A minibinder against tubulin-specific chaperone A

The starting design is a 65-residue helical minibinder that lays its first two helices, and the loop between them, against tubulin-specific chaperone A from Helotiales. All structures and binding effects described here come from prediction rather than measurement.

Target sequence: MSFSSRASESPVHCPLRAPISTRHTTIPTRSPRALHRLYSEKSSADGLIESIQDQYAVARDEFEIASEETERQTAYAQADRNAAREELNKLKGMYDEALEGENGEEIQMRVGNRIRELDHAVQALEELAKRGD

Starting binder: QIMRQLNRDVEHIIEHPRRFTIKKLQRDIKFADELLEEYRHDPEAYAFILRIRAIKIRMLREAQA

In silico complex, binder last:
């Protein structure tokens, strides 16, 4: 008996390939009031982006855990999928709120695609679980 | 079958121990209590769930030390 197995496993189409920036920017200050007026009122989305990216990392980690447990068909896979959905819903809530603020266009451009990709990945994992074991 | 799923959980722990973070272990221990209630009338499954729960409690204590 012989089987030709196409061992080309599924590609690494994980939406988690997107890098997550955790860098903090330090800006020298000569005049706190003037810099505050120019810097912090309209141009800075960095704090919101940092918070969203931190939650994205949390949700991404939970998705990876749930994906592995689902693939292995463990007894805990459903609880892990629920946890990934919870963190994704928290992330989407933070994102939706940030979109309503004055920096919404910048927020969407910097993190929107990444969030949509993770949302699709979690949805696909949930659909896979419904069809399989 | 729950017994196959529990065996796969043990295999996962052995093969990918780094995936069992403190947060994941806490969630699994909590969920094990739900599984124990669900399978309270299945002695083999109940005992296996208890054994895995004990392993995860030990892993959690070591991770927090």
């Amino acid at each position: 008996m012989s089987f030709s197995s196409r061992a080309s496993e599924s590609p690494v189409h994980c939406p988690l390939r997107a890098p997550i920036s955790t860098r903090h920017t330090t800006i020298p200050t000569r005049s706190p009031r003037a810099l505050h007026r120019l810097y912090s009122e309209k141009s800075s989305a960095d704090g919101l982006i940092e918070s969203i990216q931190d939650q994205y990392a949390v949700a991404r980690d939970e998705f990876e855990i749930a994906s592995e447990e689902t693939e292995r068909q463990t007894a805990y896979a459903q609880a892990d999928r629920n946890a990934a959905r919870e963190e994704l819903n928290k992330l989407k809530g933070m994102y939706d709120e940030a979109l309503e603020g004055e920096n919404g266009e910048e927020i969407q451009m910097r993190v929107g695609n990444r969030i949509r990709e993770l949302d699709h990945a979690v949805q696909a994992l949930e659909e896979l679980a419904k069809r399989g074991d | 079958q729950i017994m196959r799923q529990l065996n796969r959980d043990v295999e996962h722990i052995i093969e990918h121990p780094r995936r069992f973070t403190i947060k994941k272990l806490q969630r699994d221990i909590k969920f094990a209590d739900e599984l124990l209630e669900e399978y309270r009338h299945d002695p083999e499954a109940y005992a296996f769930i208890l054994r895995i729960r004990a392993i995860k409690i030990r892993m959690l204590r070591e991770a927090q030390a």

The site is an acidic helical surface interrupted by a short loop, Gln73 to Ala75. The binder's first helix runs along that loop and the neighboring Arg72. From its second helix, Lys23, Lys24 and Arg27 face the target's carboxylates, while Asp28, Phe31 and Leu35 gather around the target's Tyr76. Throughout, residues cited with numbers below 58 are the binder's, and the rest are the target's.

Round 1 makes the replacements R8G and H12S. Arg8 hydrogen-bonds to the target's Gln73, and His12 lies against Glu68 and bonds to Arg72. The pair comes out behind in the prediction, so the start remains the running best. Ser12 finds a hydrogen bond to Glu69, but Gly8 only grazes the target. Losing the arginine's contact, and placing a flexible glycine in a helix, may explain the cost.

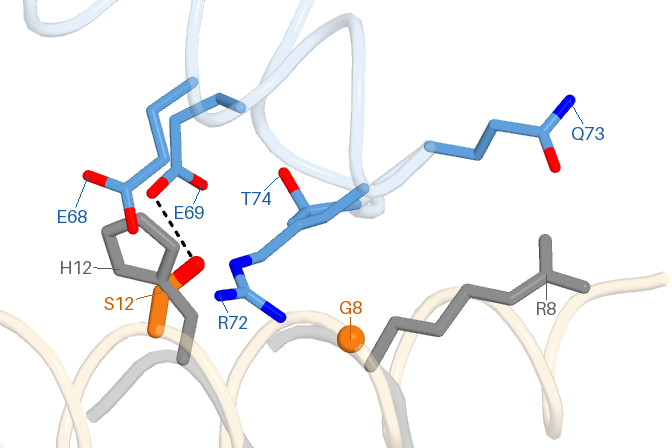
R8G and H12S near the target's Glu69, Arg72 and Gln73, with old side chains gray, new ones orange and target residues blue. These views use one predicted model apiece and draw its polar contacts as dashes; the description keeps to bonds found in a majority of the models.

Round 2 combines R19Y and F31Q. Arg19, in the binder's loop, forms salt bridges with Glu64 and Glu68, and Phe31 rests on Tyr76 and Ala79. Binding is predicted to diminish sharply. The variant cannot be placed reliably, but a flexible, polar glutamine seems a poor substitute for the ring beside Tyr76.

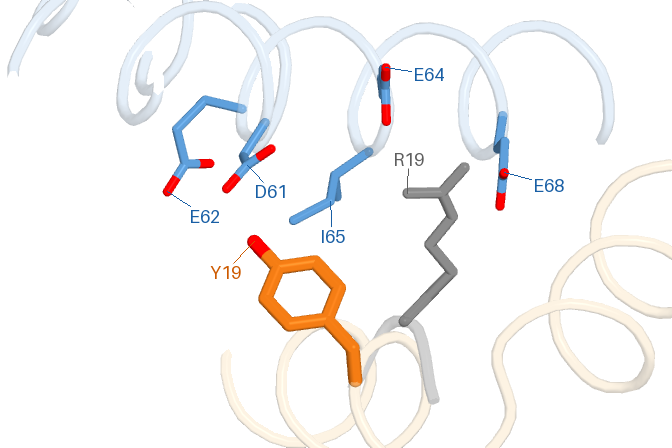
R19Y overlaid on the earlier pose, near the target's Glu64, Ile65 and Glu68.

In round 3, H12Q alters the histidine against Glu68 and Arg72, and D28N alters an aspartate that touches Tyr76 close to the like-charged Asp80. The combination is predicted to be very damaging, and its placement is uncertain. Removing a repulsion ought to help, so the contacts do not explain this.

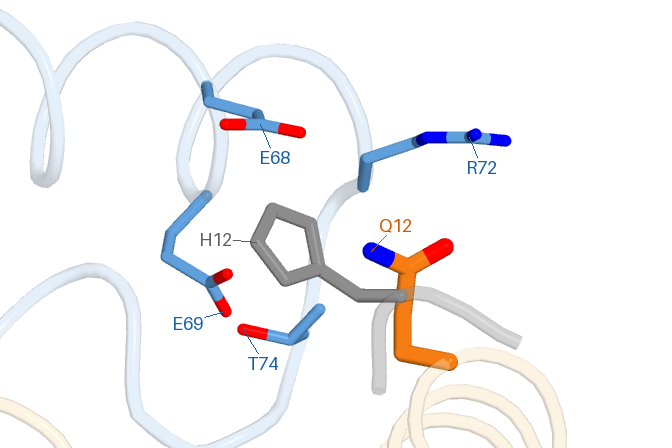
H12Q beside the target's Glu68, Glu69 and Arg72.

Round 4 brings Q5S and R8Y to the first helix, where Gln5 leans on Thr74 and Ala75 and Arg8 bonds to Gln73. This variant falls far behind in the prediction. No dependable complex emerges, though a rigid ring may follow the target's loop less well than arginine does.

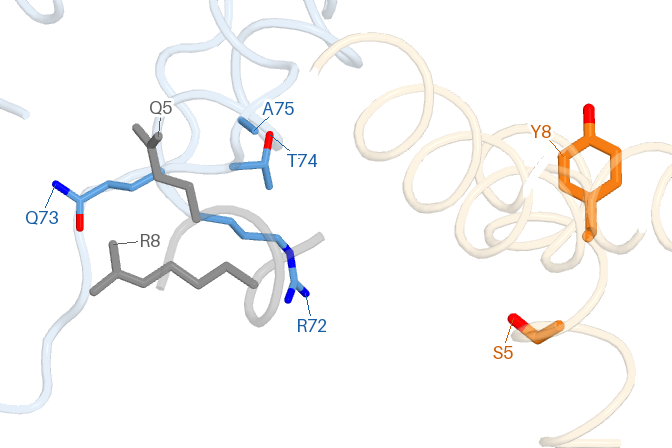
Q5S and R8Y overlaid on the earlier pose, along the target's Arg72 to Ala75.

Round 5 tries K24R and F31H. Lys24 crosses Ile65 and pairs with Glu69 and Asp80, while Phe31 covers Tyr76 and Ala79. The predicted effect is strongly deleterious, with no settled binding mode. Since the charge at 24 is preserved, the fault could lie in arginine's bulkier tip or in the smaller, more polar ring at 31.

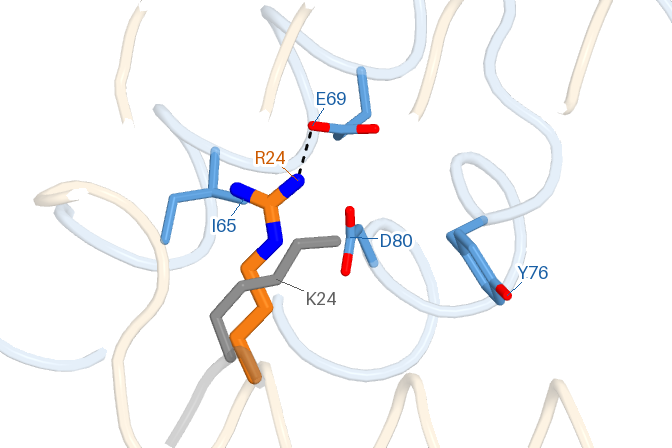
K24R among the target's Ile65, Glu69, Tyr76 and Asp80.

Round 6 pairs E15A with R27N. Glu15 forms a salt bridge with Arg72, and Arg27 reaches Glu62 and Asp80 while touching Ala83. Together they are predicted to diminish binding greatly. The geometry is unresolved, but both replacements remove a charge that complements the target, which is the likely cost.

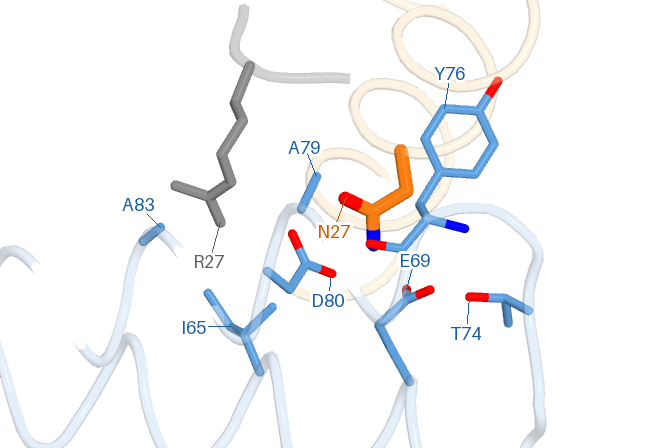
R27N overlaid on the earlier pose, near the target's Ala79, Asp80 and Ala83.

The replacements in round 7 are D28I and K56W. Asp28 sits against Tyr76, which Lys56, on the third helix, just brushes. The design comes out far behind in the prediction and lacks a trustworthy pose. The added hydrophobic bulk may crowd the tyrosine.

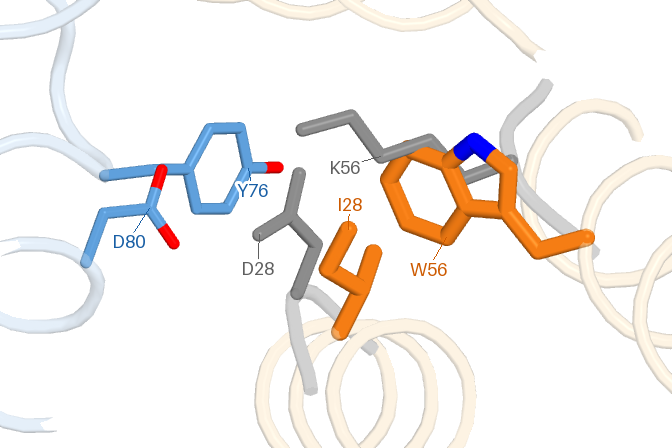
D28I and K56W with the target's Tyr76 and Asp80.

Round 8 applies E15Q and R19E to the residues that pair with Arg72 and with Glu64 and Glu68, respectively. The prediction is heavily deleterious. There is no reliable structure to inspect, but Gln15 has no charge to offer Arg72, and Glu19 would presumably be repelled by the target's glutamates.

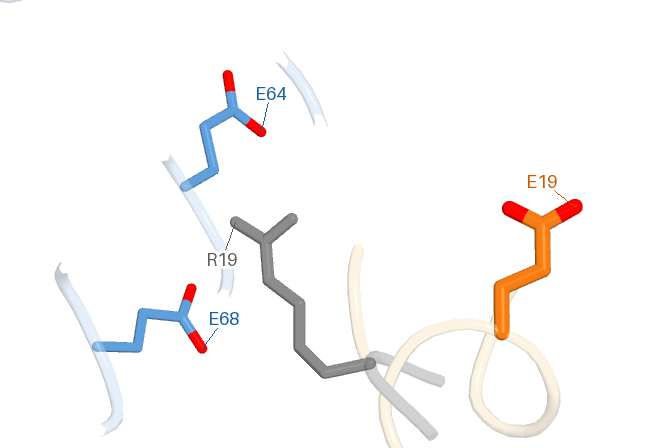
R19E overlaid on the earlier pose, facing the target's Glu64 and Glu68.

Round 9 joins R8Y to R19F, replacing the arginines that meet Gln73 and the Glu64 and Glu68 pair. Predicted binding diminishes, and the variant's position is doubtful. Tyr8 also appeared in round 4, which casts some suspicion on it without isolating it.

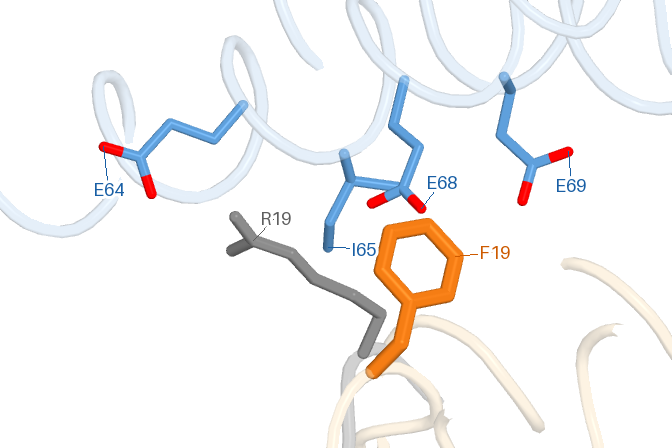
R19F near the target's Glu64, Ile65, Glu68 and Glu69.

In round 10, I2M changes a residue at the fringe of Ala75, and D28G removes the side chain against Tyr76. The pair is predicted to be severely damaging. With no convincing complex, my guess is that glycine loosens the second helix and leaves a gap beside the tyrosine.

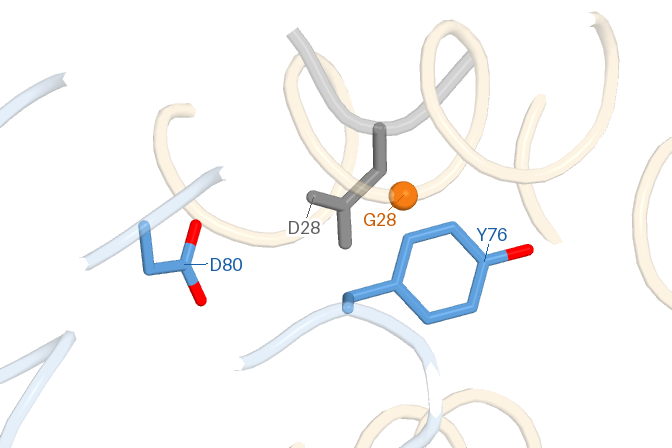
D28G overlaid on the earlier pose, beside the target's Tyr76 and Asp80.

Round 11 makes F20N and F31H. Phe20, in the binder's loop, only skims Glu69, and Phe31 lies on Tyr76 and Ala79. The variant comes out behind in the prediction. It docks differently, with His31 bonding to Glu69 and touching Thr74 and Tyr76, and Asn20 making no lasting contact. One or both phenylalanines may help hold the original arrangement.

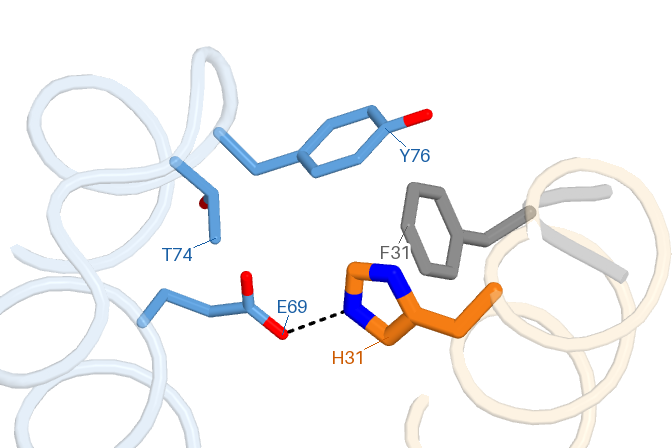
F31H near the target's Glu69, Thr74 and Tyr76, with the old binder overlaid on the new pose.

Round 12 couples F20L, at that marginal contact with Glu69, to K24E, at the lysine pairing with Glu69 and Asp80. A large loss of binding is predicted. The pose is uncertain, but putting a carboxylate between those acidic residues is the natural suspect.

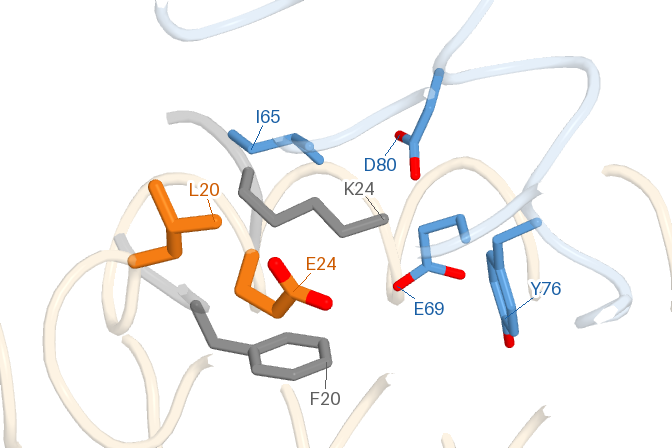
F20L and K24E overlaid on the earlier pose, near the target's Ile65, Glu69 and Asp80.

Round 13 combines Q5Y with F20L. Gln5 touches Thr74 and Ala75, whereas Phe20 hardly reaches Glu69. These are predicted to be highly deleterious, and no clear docking results. Tyrosine may be too large beside the target's loop, or Phe20 may support the binder's own loop.

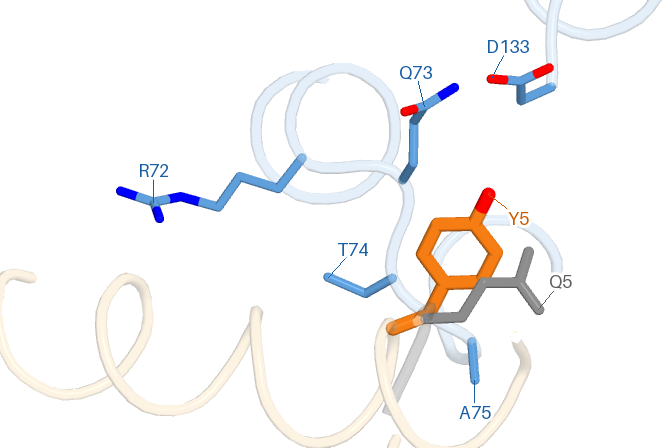
Q5Y overlaid on the earlier pose, beside the target's Gln73, Thr74 and Ala75.

In round 14, K24Q replaces the partner of Glu69 and Asp80, and F31R replaces the ring on Tyr76 and Ala79. The result is far behind in the prediction, without a credible pose. Giving up both the lysine's charge and the aromatic surface probably accounts for it. None of the replacements so far is carried forward.

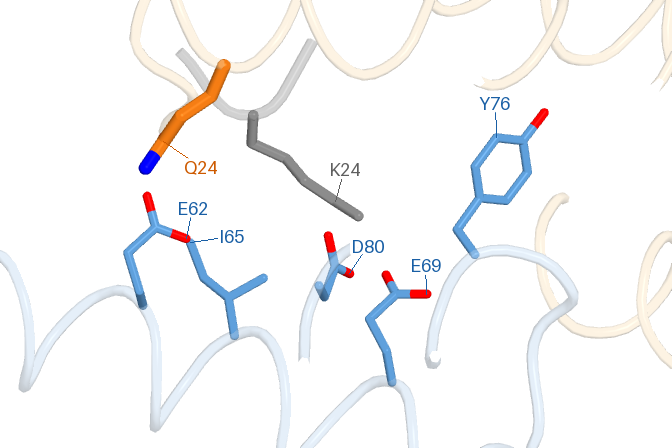
K24Q overlaid on the earlier pose, among the target's Ile65, Glu69 and Asp80.

Round 15 makes A32S and I57E. Ala32 lies just within reach of Tyr76, and Ile57, on the third helix, has no persistent target contact. The pair is predicted to boost binding greatly and becomes the running best. Ser32 hydrogen-bonds to Tyr76, while Glu57 stays off the target. Elsewhere, Asp9 gains a bond to the backbone of Ala75, and His16 loses its bond to Arg72. A small hydroxyl that secures the tyrosine without crowding it is the plausible cause, though an indirect effect of Glu57 cannot be excluded.

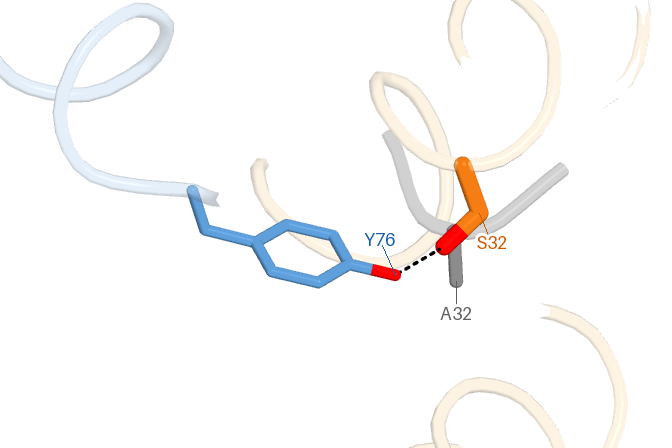
A32S beside the target's Tyr76.

Round 16 adds H12S and F31Y to that design. His12 now touches Glu68, Glu69 and Arg72, bonding to Glu69, and Phe31 still rests on Tyr76 and Ala79. The combination is predicted to be advantageous, and both replacements join the running best. Ser12 keeps the bond to Glu69, while Tyr31 retains the ring's contacts and extends to Gln78. Asp9 picks up the backbone of Tyr76 and Ser32 settles against that residue, although Lys24 loses its salt bridge to Glu69. A closer fit around Tyr76 may be responsible. Ser12's presence here also suggests that R8G was the liability in round 1.

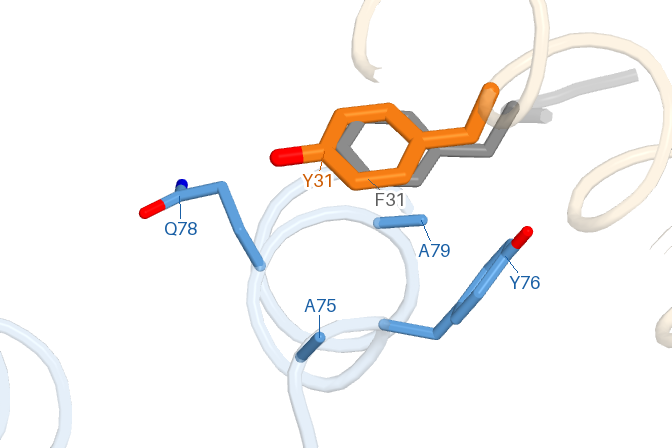
F31Y with the target's Ala75, Tyr76, Gln78 and Ala79.

Round 17 introduces Q5A and R19F. Gln5 touches Ala75 and shares a backbone-to-backbone hydrogen bond with it, and Arg19 now pairs with Glu68 alone. This design comes out ahead in the prediction and takes over as the running best. Ala5 preserves the backbone bond, which needs no long side chain. Phe19 lies across Ile65 and Glu68, while His16 gains a bond to Glu68 and Glu11 a salt bridge to Arg72. Covering the hydrophobic Ile65 may repay the lost charge pair. R19F fared differently in round 9, so its companion replacement or the surrounding sequence seems to matter.

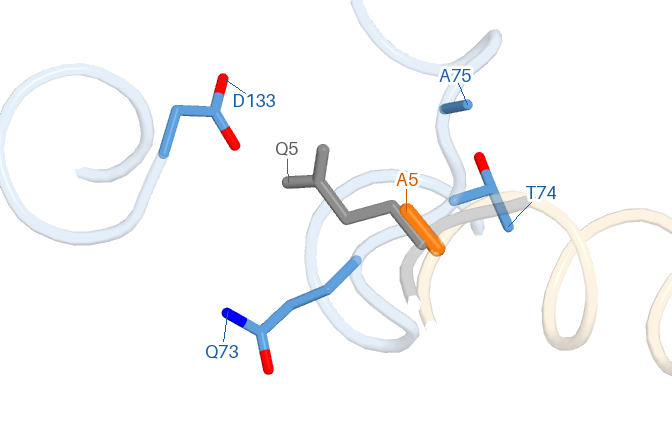
Q5A near the target's Gln73, Thr74 and Ala75.

Round 18 tries R8I and D9I. Arg8 runs along Arg72, Gln73 and Thr74, bonding to the backbone of Gln73. Asp9, although near the like-charged Glu69, bonds to the backbone of Ala75 and Tyr76. The pair is predicted to be very damaging, and the running best stands. The complex is poorly defined, probably because isoleucine side chains cannot supply those hydrogen bonds.

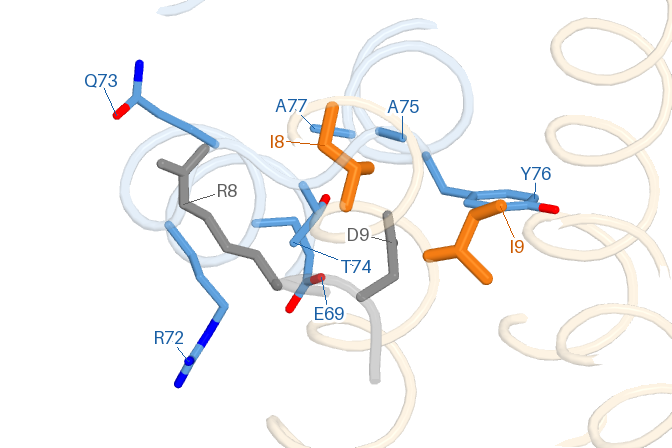
R8I and D9I overlaid on the earlier pose, along the target's Arg72 to Tyr76.

Round 19 makes R8D and Y31H, changing the arginine along the target's loop and the tyrosine on Tyr76, Gln78 and Ala79. Binding is predicted to diminish, so neither is kept. Asp8 scarcely reaches the target. His31 bonds to the backbone of Ala75 and still touches Tyr76 and Ala79, but not Gln78. Ala5 loses its backbone bond to Ala75, and Leu6 and Asp9 lose their close fit against that residue, suggesting a looser grip by the first helix.

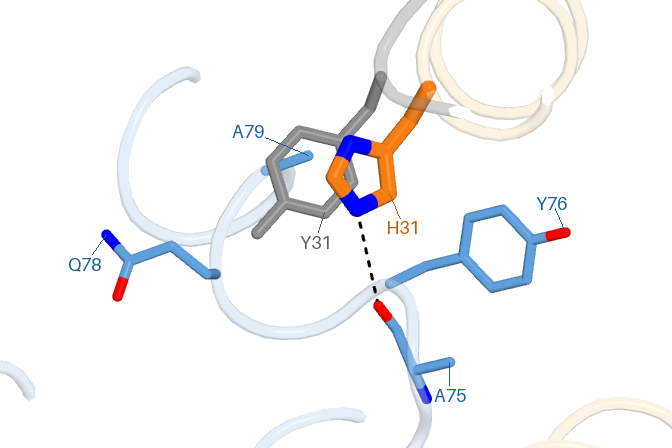
Y31H with the target's Ala75, Tyr76, Gln78 and Ala79.

The best design overall is the one from round 17, carrying Q5A, H12S, R19F, F31Y, A32S and I57E. It comes out far ahead of the start in the prediction, with a confidently modelled interface.

Final binder: QIMRALNRDVESIIEHPRFFTIKKLQRDIKYSDELLEEYRHDPEAYAFILRIRAIKERMLREAQA

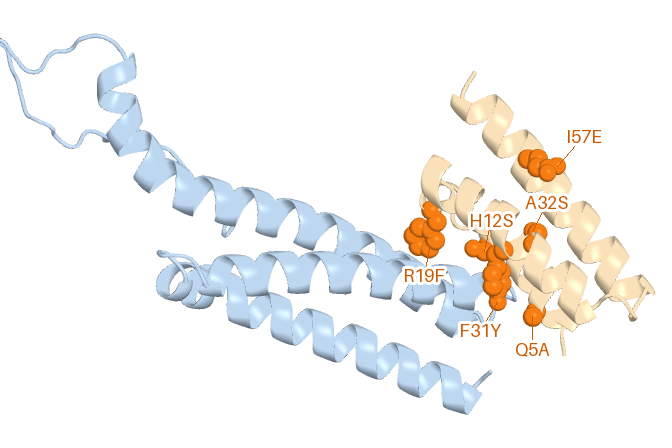
The final complex, with the target pale blue, the binder pale orange and the side chains that differ from the start as orange spheres.

The predictions favor a binder that surrounds the target's Tyr76 and hydrogen-bonds to the backbone just before it. Around the tyrosine, they favor a six-membered aromatic ring at 31, a small hydroxyl at 32 and the retained Asp28, supported by Leu35 and Ile52. Along the target's loop, they favor Arg8 and Asp9 as hydrogen-bonding side chains, with room for alanine at 5. Lys23, Lys24 and Arg27 supply positive charge for Glu62, Asp80 and Glu87, while Glu11 and Glu15 answer Arg72. Serine at 12 suits Glu69, and phenylalanine at 19 can cover Ile65.

The modelled outcomes argue against acids at 19 or 24, glycine at these helical contacts, and histidine, glutamine or arginine at 31. They also discourage replacing Arg8, Phe20 or Lys24, or removing Asp9 or Asp28 merely because a like charge lies nearby. Since every round changes two residues, these preferences are inferences from pairs.